CRISPR type III-B/RAMP module-associated protein Cmr5, from Gammaproteobacteria, is the target.

Target sequence: MAQLISQQRAAFALRHMEQALRHTPEKQRQIRTVANSIPAQIQRTGLGQTLAFALSKQGKSDGAGWTYLYELLQEWLCQEQQIYRGGTLMASLCQGDIRHYQQAQAEALALLVWVRKFARAMLESSASKERG

Starting antibody Fv, each chain numbered sequentially from its first residue: VH: QVQLVQSGAEVKKPGSSVKVSCKASGYNFLIYAINWVRQAPGQGLEWMGWIFPLFDVAYYNPKFKGRVTITADKSTSTAYMELSSLRSEDTAVYYCARRDFRIERVYWGQGTTVTVSS VL: DIVMTQSPDSLAVSLGERATINCRSSQSLLDVYGDYELEWYQQKPGQPPKLLIYKASSRASGVPDRFSGSGSGTDFTLTISSLQAEDVAVYYCFHLGWKLNTFGGGTKVEIK

Predicted complex (target, then binder):
Amino acid sequence: MAQLISQQRAAFALRHMEQALRHTPEKQRQIRTVANSIPAQIQRTGLGQTLAFALSKQGKSDGAGWTYLYELLQEWLCQEQQIYRGGTLMASLCQGDIRHYQQAQAEALALLVWVRKFARAMLESSASKERG
Amino acid sequence: QVQLVQSGAEVKKPGSSVKVSCKASGYNFLIYAINWVRQAPGQGLEWMGWIFPLFDVAYYNPKFKGRVTITADKSTSTAYMELSSLRSEDTAVYYCARRDFRIERVYWGQGTTVTVSS
Amino acid sequence: DIVMTQSPDSLAVSLGERATINCRSSQSLLDVYGDYELEWYQQKPGQPPKLLIYKASSRASGVPDRFSGSGSGTDFTLTISSLQAEDVAVYYCFHLGWKLNTFGGGTKVEIK
Repeated sequence: MAQLISQQRAAFALRHMEQALRHTPEKQRQIRTVANSIPAQIQRTGLGQTLAFALSKQGKSDGAGWTYLYELLQEWLCQEQQIYRGGTLMASLCQGDIRHYQQAQAEALALLVWVRKFARAMLESSASKERG
Repeated sequence: QVQLVQSGAEVKKPGSSVKVSCKASGYNFLIYAINWVRQAPGQGLEWMGWIFPLFDVAYYNPKFKGRVTITADKSTSTAYMELSSLRSEDTAVYYCARRDFRIERVYWGQGTTVTVSS
Repeated sequence: DIVMTQSPDSLAVSLGERATINCRSSQSLLDVYGDYELEWYQQKPGQPPKLLIYKASSRASGVPDRFSGSGSGTDFTLTISSLQAEDVAVYYCFHLGWKLNTFGGGTKVEIK
């Protein structure tokens, strides 16, 4: 049975959020926080600046969520959808043309709808479970 | 508590189809995958496919290409695996399973024996 | 498609001795987060499989210390450091992919 791209986005997002459950409650909270904010940040400042910000957080104590979402987007855009076909996502964005950039941004936002929904449904929140 | 309860044993003739059910309870059925695994007598484990129930999205082991269909009924929290064009080598125990990544555990159904004989 | 090949097909080991089971994949099992998505399952007759090891080397809850997993890339090993009578079973490696999953062929472990 042929499956729609929207269904494939949901399945991909589900698997990645299921795998996020393997992490500590703190890392899950960071992933959830970034998943909630990243679509608006892309809409406000664009995909390129958002991904550069995510890379700037690599290795930092508050950067685990940003790193998780960067790698998730790289897998989807470069490996699964092949909008970019070589190198890293950030390098590809910097070297690519406006058509591929616009396609990548639209696709990232479409995927992140599902990532946000599953993060909210599945991952540890900062308010209730940590204190309880 | 998570439970997966499967339908009962089946005896089938070659060329027919079988549909095994797996009723889930104790968790949010819609947003967690159900896997199907089979094991022929004296043989190894064989992964058949998985389904994401919310959208009826399934992925299949290519070995079963065209013969297996995995579906879900959201209203009854039940997953189904249908295997068509049955052969004697499809005689096996069929399991549904849910992998719980939070506690690194797998919940298995009790298994459904399907016997294909003339 | 990833092919998982186990060796040996069967293994006889004296009680208290080390058992070593190998699993080779046709492709690297490294995911984008830097984890190897290789699992080990134990199956005793008449029972469904039990998860022993996840992410190549992490023990699942309740699994005795004598079980350990190792390896990277395409080559992985399950080690039982001191075989007990209750460890007689068939052991399977398993690749957990986001679309497709694959069991190895299994290794039967018996007491010599």

All structures and binding changes described here were computed by a model; none was measured in an experiment.

## Heavy-chain F101Y

The first mutant was built on the starting design, which served as the first working design. The swap was F101Y in CDR-H3 of the heavy-chain. F101 lay against the target's E18 and R22, two helical residues of opposite charge.

With F101Y the binder was modified at a contact residue, and its predicted affinity for the target fell. The working design stayed as it was. Y101 kept both neighbors, added contact with the target's L21 and formed an H-bond to R15. Gaining contacts while losing predicted affinity is a puzzle that the modelled interface doesn't resolve.

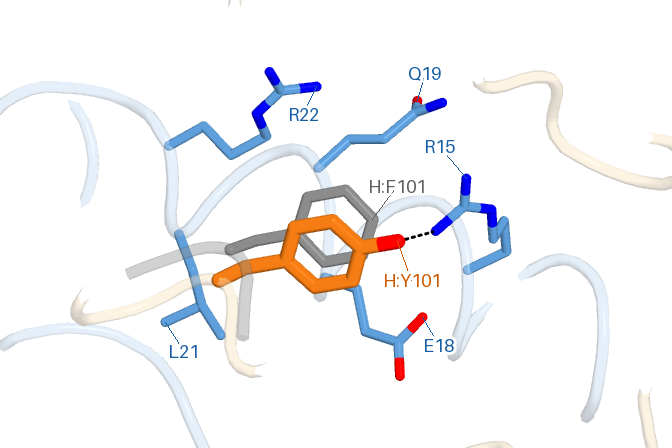
Close-up of heavy-chain F101Y, with the old side chain in gray, the new one in orange and target residues including R15, E18, L21 and R22 in blue. The close-ups each come from a single predicted structure, whose polar contacts are dashed; the text counts only contacts that most of the models share.

## Heavy-chain A33G

Next came A33G in CDR-H1 of the heavy-chain, again on the starting design. A33 was a marginal residue, just grazing the target's E18.

The predicted outcome of A33G for engagement of the target was essentially no change, and the swap was not carried forward. G33 still only grazed E18, and now L14 as well. Removing one methyl group from a residue with so little contact probably cost little because there was little to lose.

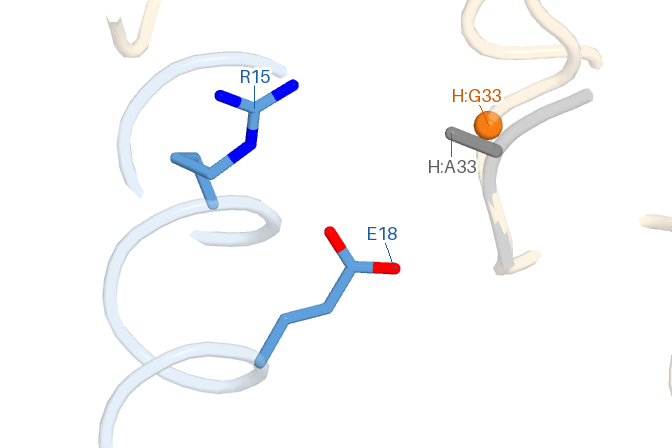
Close-up of heavy-chain A33G beside the target's R15 and E18.

## Light-chain Y33I

This mutant took the unchanged working design and made the swap Y33I in CDR-L1 of the light-chain. Y33 formed an H-bond to the target's H16 and lay against H16, Y68 and E71.

The Y33I variant was predicted to be a far weaker binder than the working design, so it was dropped. I33 settled against the target's H23, A64, T67 and Y68, and its backbone formed an H-bond to K27. The H-bond to H16 was gone. Isoleucine has neither an aromatic ring nor a polar group on its side chain, so it could not replace what tyrosine offered at H16, which is a likely reason for the large loss.

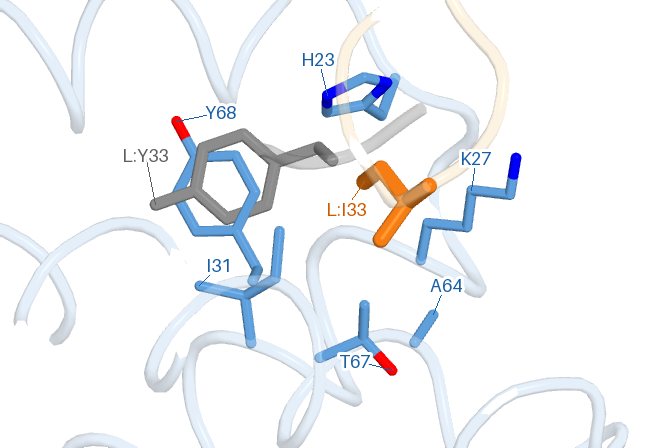
Close-up of light-chain Y33I, the old binder laid onto the new pose, with target residues including H23, K27, A64, T67 and Y68.

## Heavy-chain R102M

The swap here was R102M in CDR-H3 of the heavy-chain, made on the starting design. R102 did two jobs: it lay along the target's L21, and its side chain formed an H-bond to the backbone of M122.

Once R102M was introduced, the modelled interaction between binder and target weakened greatly, and the working design stood. M102 kept the contact with L21 and reached K129, but the H-bond to M122 was lost. Methionine can supply the greasy half of arginine's role but not its charge or H-bonding, and that missing half probably mattered.

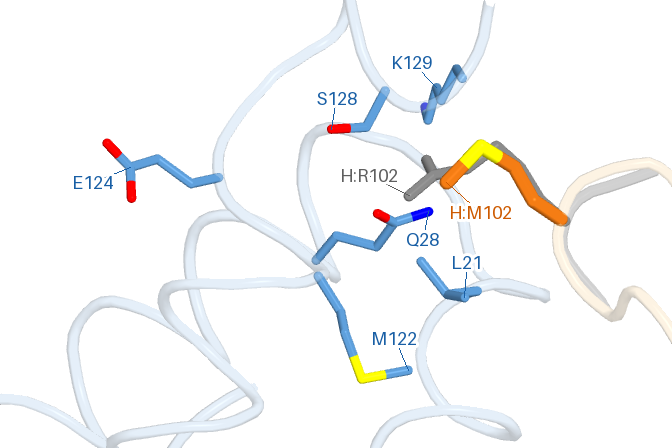
Close-up of heavy-chain R102M near target residues including L21, M122, E124 and K129.

## Heavy-chain F101L

F101 was swapped again, this time to leucine, with the starting design still the working design. As before, the phenylalanine rested on the target's E18 and R22.

The calculations indicated that F101L strongly disfavored complex formation with the target, and it was rejected. The model gave no trustworthy placement for this complex, so there are no new contacts to interpret. Leucine is still hydrophobic but lacks the aromatic ring; whether that explains the result cannot be read from the structure.

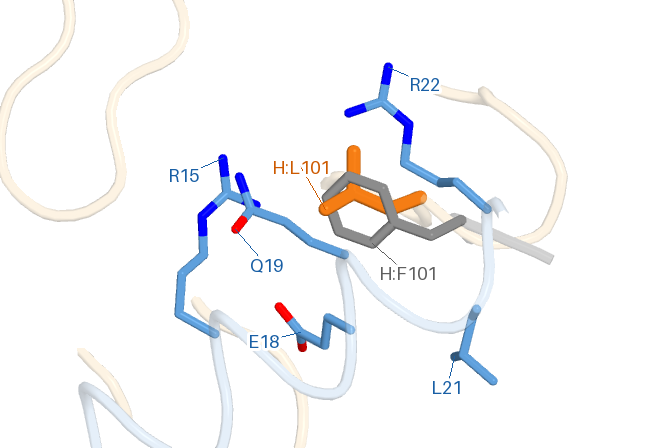
Close-up of heavy-chain F101L near target residues including E18, L21 and R22.

## Heavy-chain R102I

This mutant returned to R102 of the heavy-chain with the swap R102I. The arginine being replaced still touched the target's L21 and held the backbone of M122 through its side-chain H-bond.

Carrying R102I, the binder was predicted to form an interaction weaker than that of the working design, which therefore remained in place. The drop was plain, though smaller than the one predicted for R102M. I102 kept L21 and lost the H-bond to M122, just as M102 had. Both results fit a need for a polar, positively charged side chain here.

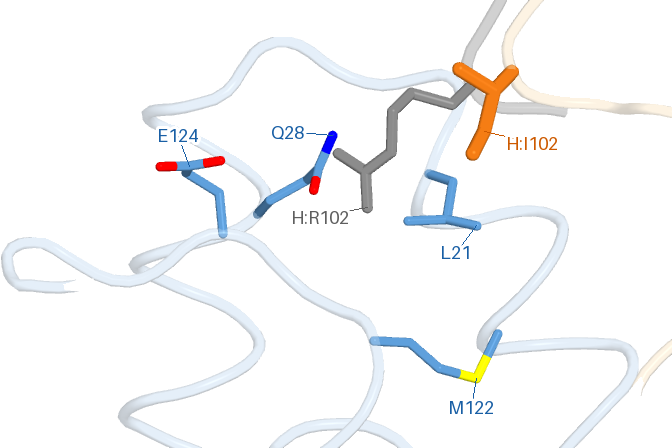
Close-up of heavy-chain R102I near the target's L21, Q28, M122 and E124.

## Heavy-chain I31T

The swap was I31T in CDR-H1 of the heavy-chain, on the starting design. I31 made only slight contact with the target's L14 and E18.

With I31T the binder was modified at the edge of the interface, and its predicted affinity for the target rose by a large margin. I31T became the new working design. T31 itself only skimmed A121 and M122, but its neighbors moved: W50 gained L14, F52 gained M122, and F55 exchanged A10 and W114 for K117. Light-chain V32 lost E71. Threonine is smaller and more polar than isoleucine, which may have let the heavy-chain settle differently; its own contacts look too slight to account for the gain.

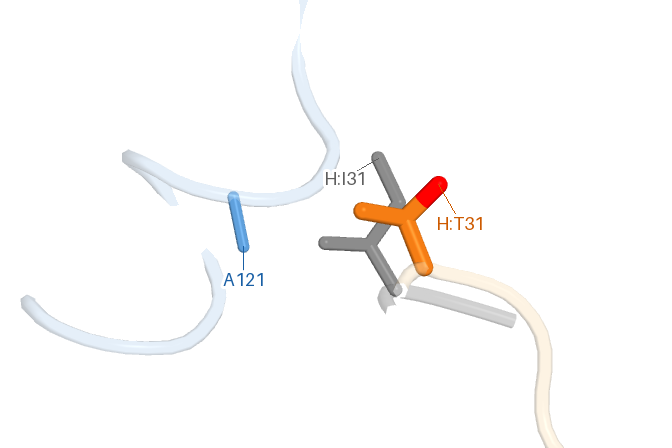
Close-up of heavy-chain I31T, the old binder laid onto the new pose, beside the target's A121.

## Light-chain Y36N

Built on the working design with I31T, this mutant carried Y36N in CDR-L1 of the light-chain. Y36 had no steady contact with the target.

The predicted outcome of Y36N for engagement of the target was a large loss, and the swap was discarded. N36 touched nothing on the target either. Elsewhere, V32 of the light-chain regained E71, while Y59 of the heavy-chain lost Q7. Those small changes don't explain the size of the drop. Losing a bulky aromatic side chain may have disturbed the loop itself, but that is only an inference.

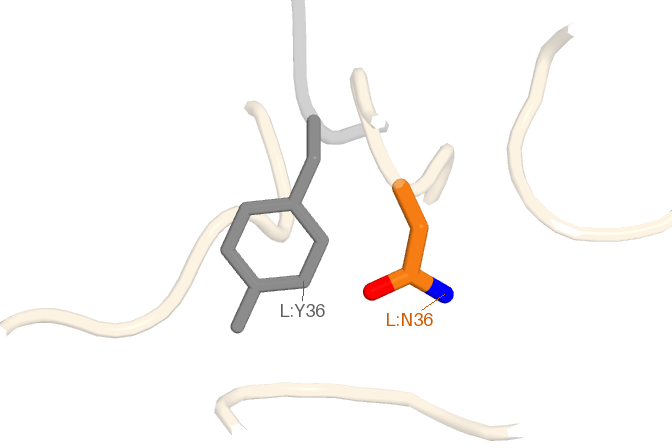
Close-up of light-chain Y36N, where no target residue is close enough to be drawn.

## Light-chain D35N

The neighboring CDR-L1 residue of the light-chain was swapped next, D35N, again with I31T in place. D35 made no steady contact with the target in the working design.

The D35N variant was predicted to be a far weaker binder than the working design and went no further. N35 did form an H-bond to the target's H23, but the whole pose shifted. F55 of the heavy-chain returned to Q7, A10 and W114, and the contacts of W50 with L14, F52 with M122 and F55 with K117 disappeared. One new H-bond probably did not repay the loss of the arrangement that had appeared with I31T.

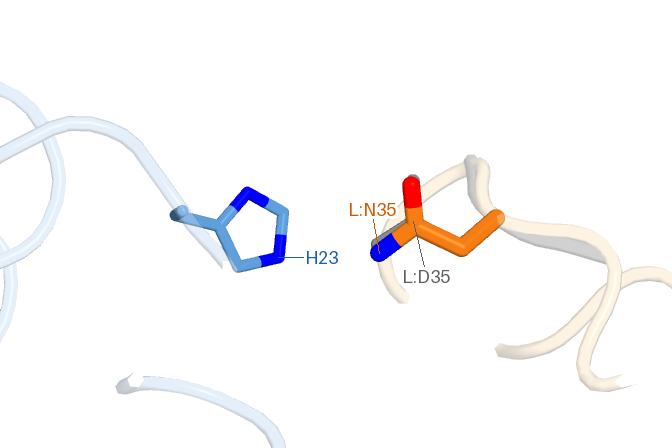
Close-up of light-chain D35N, the old binder laid onto the new pose, beside the target's H23.

## Heavy-chain L30K

This mutant added L30K in CDR-H1 of the heavy-chain to the working design with I31T. L30 had no steady contact with the target.

Once L30K was introduced, the modelled interaction between binder and target strengthened, and the working design now carried both I31T and L30K. K30 made no steady contact either. Around it, heavy-chain E104 came to rest on R22, and light-chain G97 (through its backbone) and N101 each formed an H-bond to R15. Light-chain E37 gave up its salt bridge with R15, and K55 moved out of R22's way. How a lysine that touches nothing brought this about is unclear from the contacts.

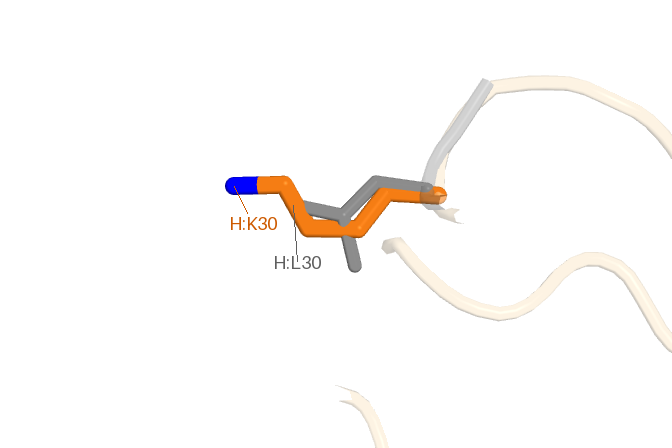
Close-up of heavy-chain L30K, where no target residue is close enough to be drawn.

## Light-chain K99N

On the working design with both CDR-H1 swaps, K99N was made in CDR-L3 of the light-chain. K99 had formed a salt bridge with the target's E80 in the starting design, but by this point it only brushed that residue.

The calculations indicated that K99N was roughly neutral toward complex formation with the target, and the working design was kept. N99 had no steady contact. With the salt bridge already absent, the lysine's charge was probably contributing little.

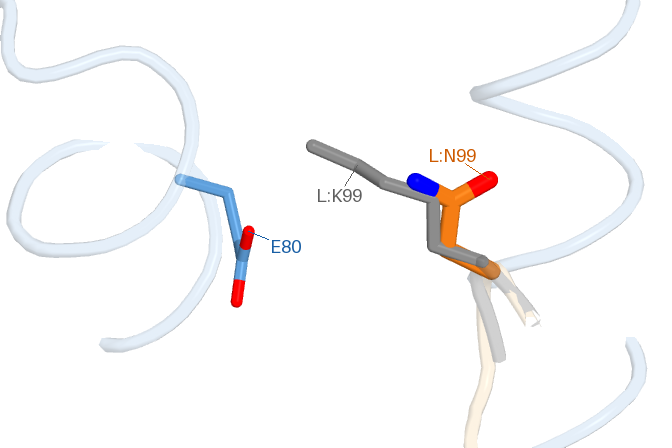
Close-up of light-chain K99N beside the target's E80.

## Heavy-chain W50L

The swap W50L in CDR-H2 of the heavy-chain was made on the same working design. W50 lay against the target's A11 and L14, both in a helix.

Carrying W50L, the binder was predicted to form a far weaker interaction than that of the working design, so the tryptophan stayed. L50 no longer reached the target. T31 lost A121, and F52 lost F118 and M122, while F101 gained Q19 and the light-chain's W98 gained a backbone H-bond to R15. Leucine is much smaller than tryptophan and probably could not fill the same space.

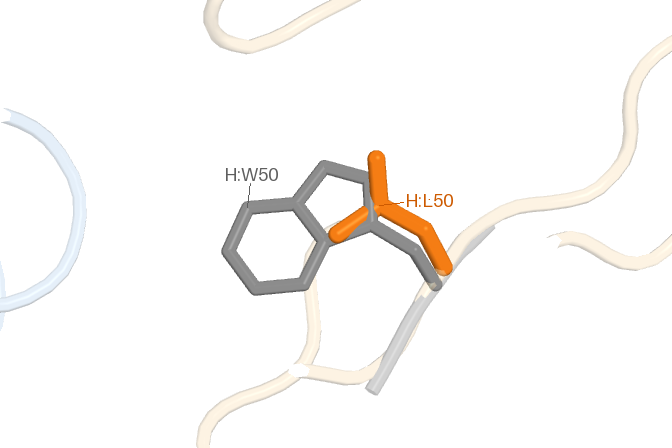
Close-up of heavy-chain W50L, the old binder laid onto the new pose, where no target residue is close enough to be drawn.

## Heavy-chain F101P

F101 of the heavy-chain was swapped once more, to proline, now with L30K and I31T present. In this working design F101 rested on the target's E18, L21 and R22.

With F101P the binder was modified in CDR-H3, and its predicted affinity for the target held about steady; the swap was not adopted. P101 kept E18 and L21 but gave up R22. Light-chain E37 regained a salt bridge with R15, while E104 lost its packing on R22 and G97 its H-bond to R15. These gains and losses may roughly cancel.

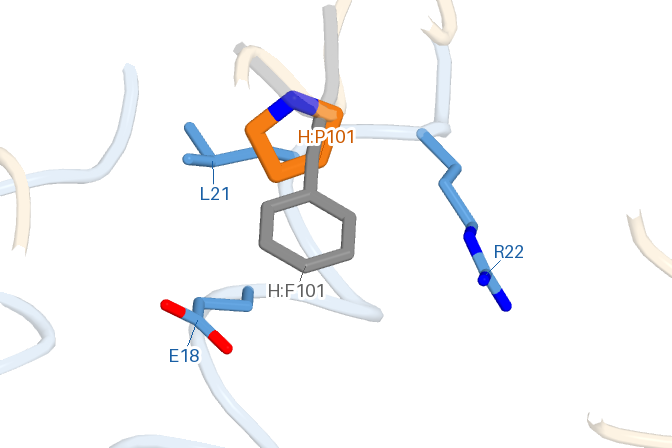
Close-up of heavy-chain F101P near the target's E18, L21 and R22.

## Light-chain W98Y

The swap W98Y was made in CDR-L3 of the light-chain, on the same working design. W98 touched the target's Q8, A11, F12, R15, W76 and E80, and also formed an H-bond to E80.

The predicted outcome of W98Y for engagement of the target was close to no change, and W98 was retained. Y98 lost only Q8 and kept the H-bond to E80. Tyrosine is also aromatic and able to H-bond, which probably explains why it served about as well.

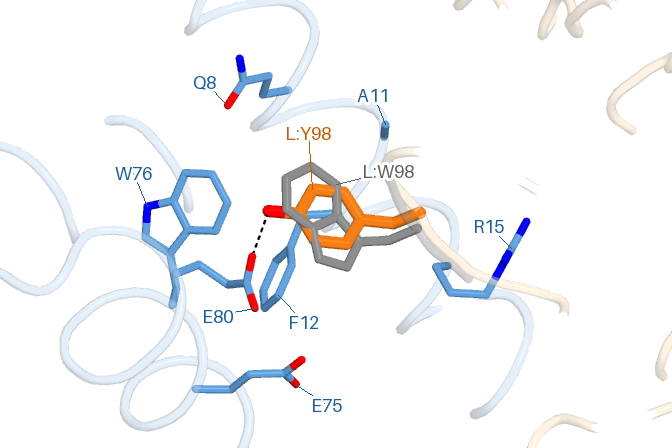
Close-up of light-chain W98Y near target residues including F12, R15, W76 and E80.

## The final design

The best design was the starting antibody with L30K and I31T in the heavy-chain, predicted to bind far better than the start.

Final sequence: VH: QVQLVQSGAEVKKPGSSVKVSCKASGYNFKTYAINWVRQAPGQGLEWMGWIFPLFDVAYYNPKFKGRVTITADKSTSTAYMELSSLRSEDTAVYYCARRDFRIERVYWGQGTTVTVSS VL: DIVMTQSPDSLAVSLGERATINCRSSQSLLDVYGDYELEWYQQKPGQPPKLLIYKASSRASGVPDRFSGSGSGTDFTLTISSLQAEDVAVYYCFHLGWKLNTFGGGTKVEIK

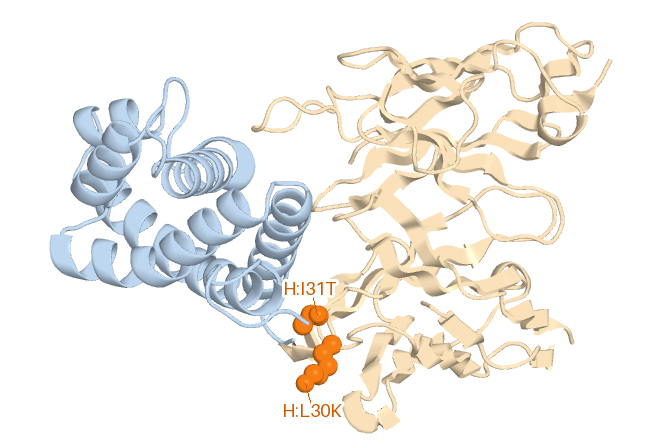
The whole final complex, with the target in pale blue, the binder in pale orange and the side chains that differ from the start as orange spheres.

## What this target wants from a binder

The predictions favor large aromatic side chains against the target's helices. Heavy-chain W50 should stay large, since leucine lost its contacts with A11 and L14. F52 and F55 cover L14, W114, K117, F118 and M122 nearby, though neither was tested. At light-chain position 98, tryptophan or tyrosine appears to serve.

Polar contacts matter as well. Heavy-chain R102 is best left as arginine: it touches L21, bonds to the backbone of M122 and, in the final model, forms a salt bridge with E124. Both hydrophobic replacements were predicted to be worse. Light-chain Y33 should keep its ring and its H-bond to H16. The target's R22 is met by acidic E104 of the heavy-chain and E37 of the light-chain, a sensible charge match that no swap tested directly.

In CDR-H1, threonine at 31 and then lysine at 30 were each predicted to help, although neither makes much contact itself. Light-chain D35 and Y36 are best left alone, because asparagine at either was predicted to be very costly even without a steady contact to lose. Heavy-chain F101 gives no simple rule: tyrosine and leucine looked harmful in the starting design, while proline looked neutral in the later one. Heavy-chain A33 and light-chain K99 seem tolerant of the single swap tried at each.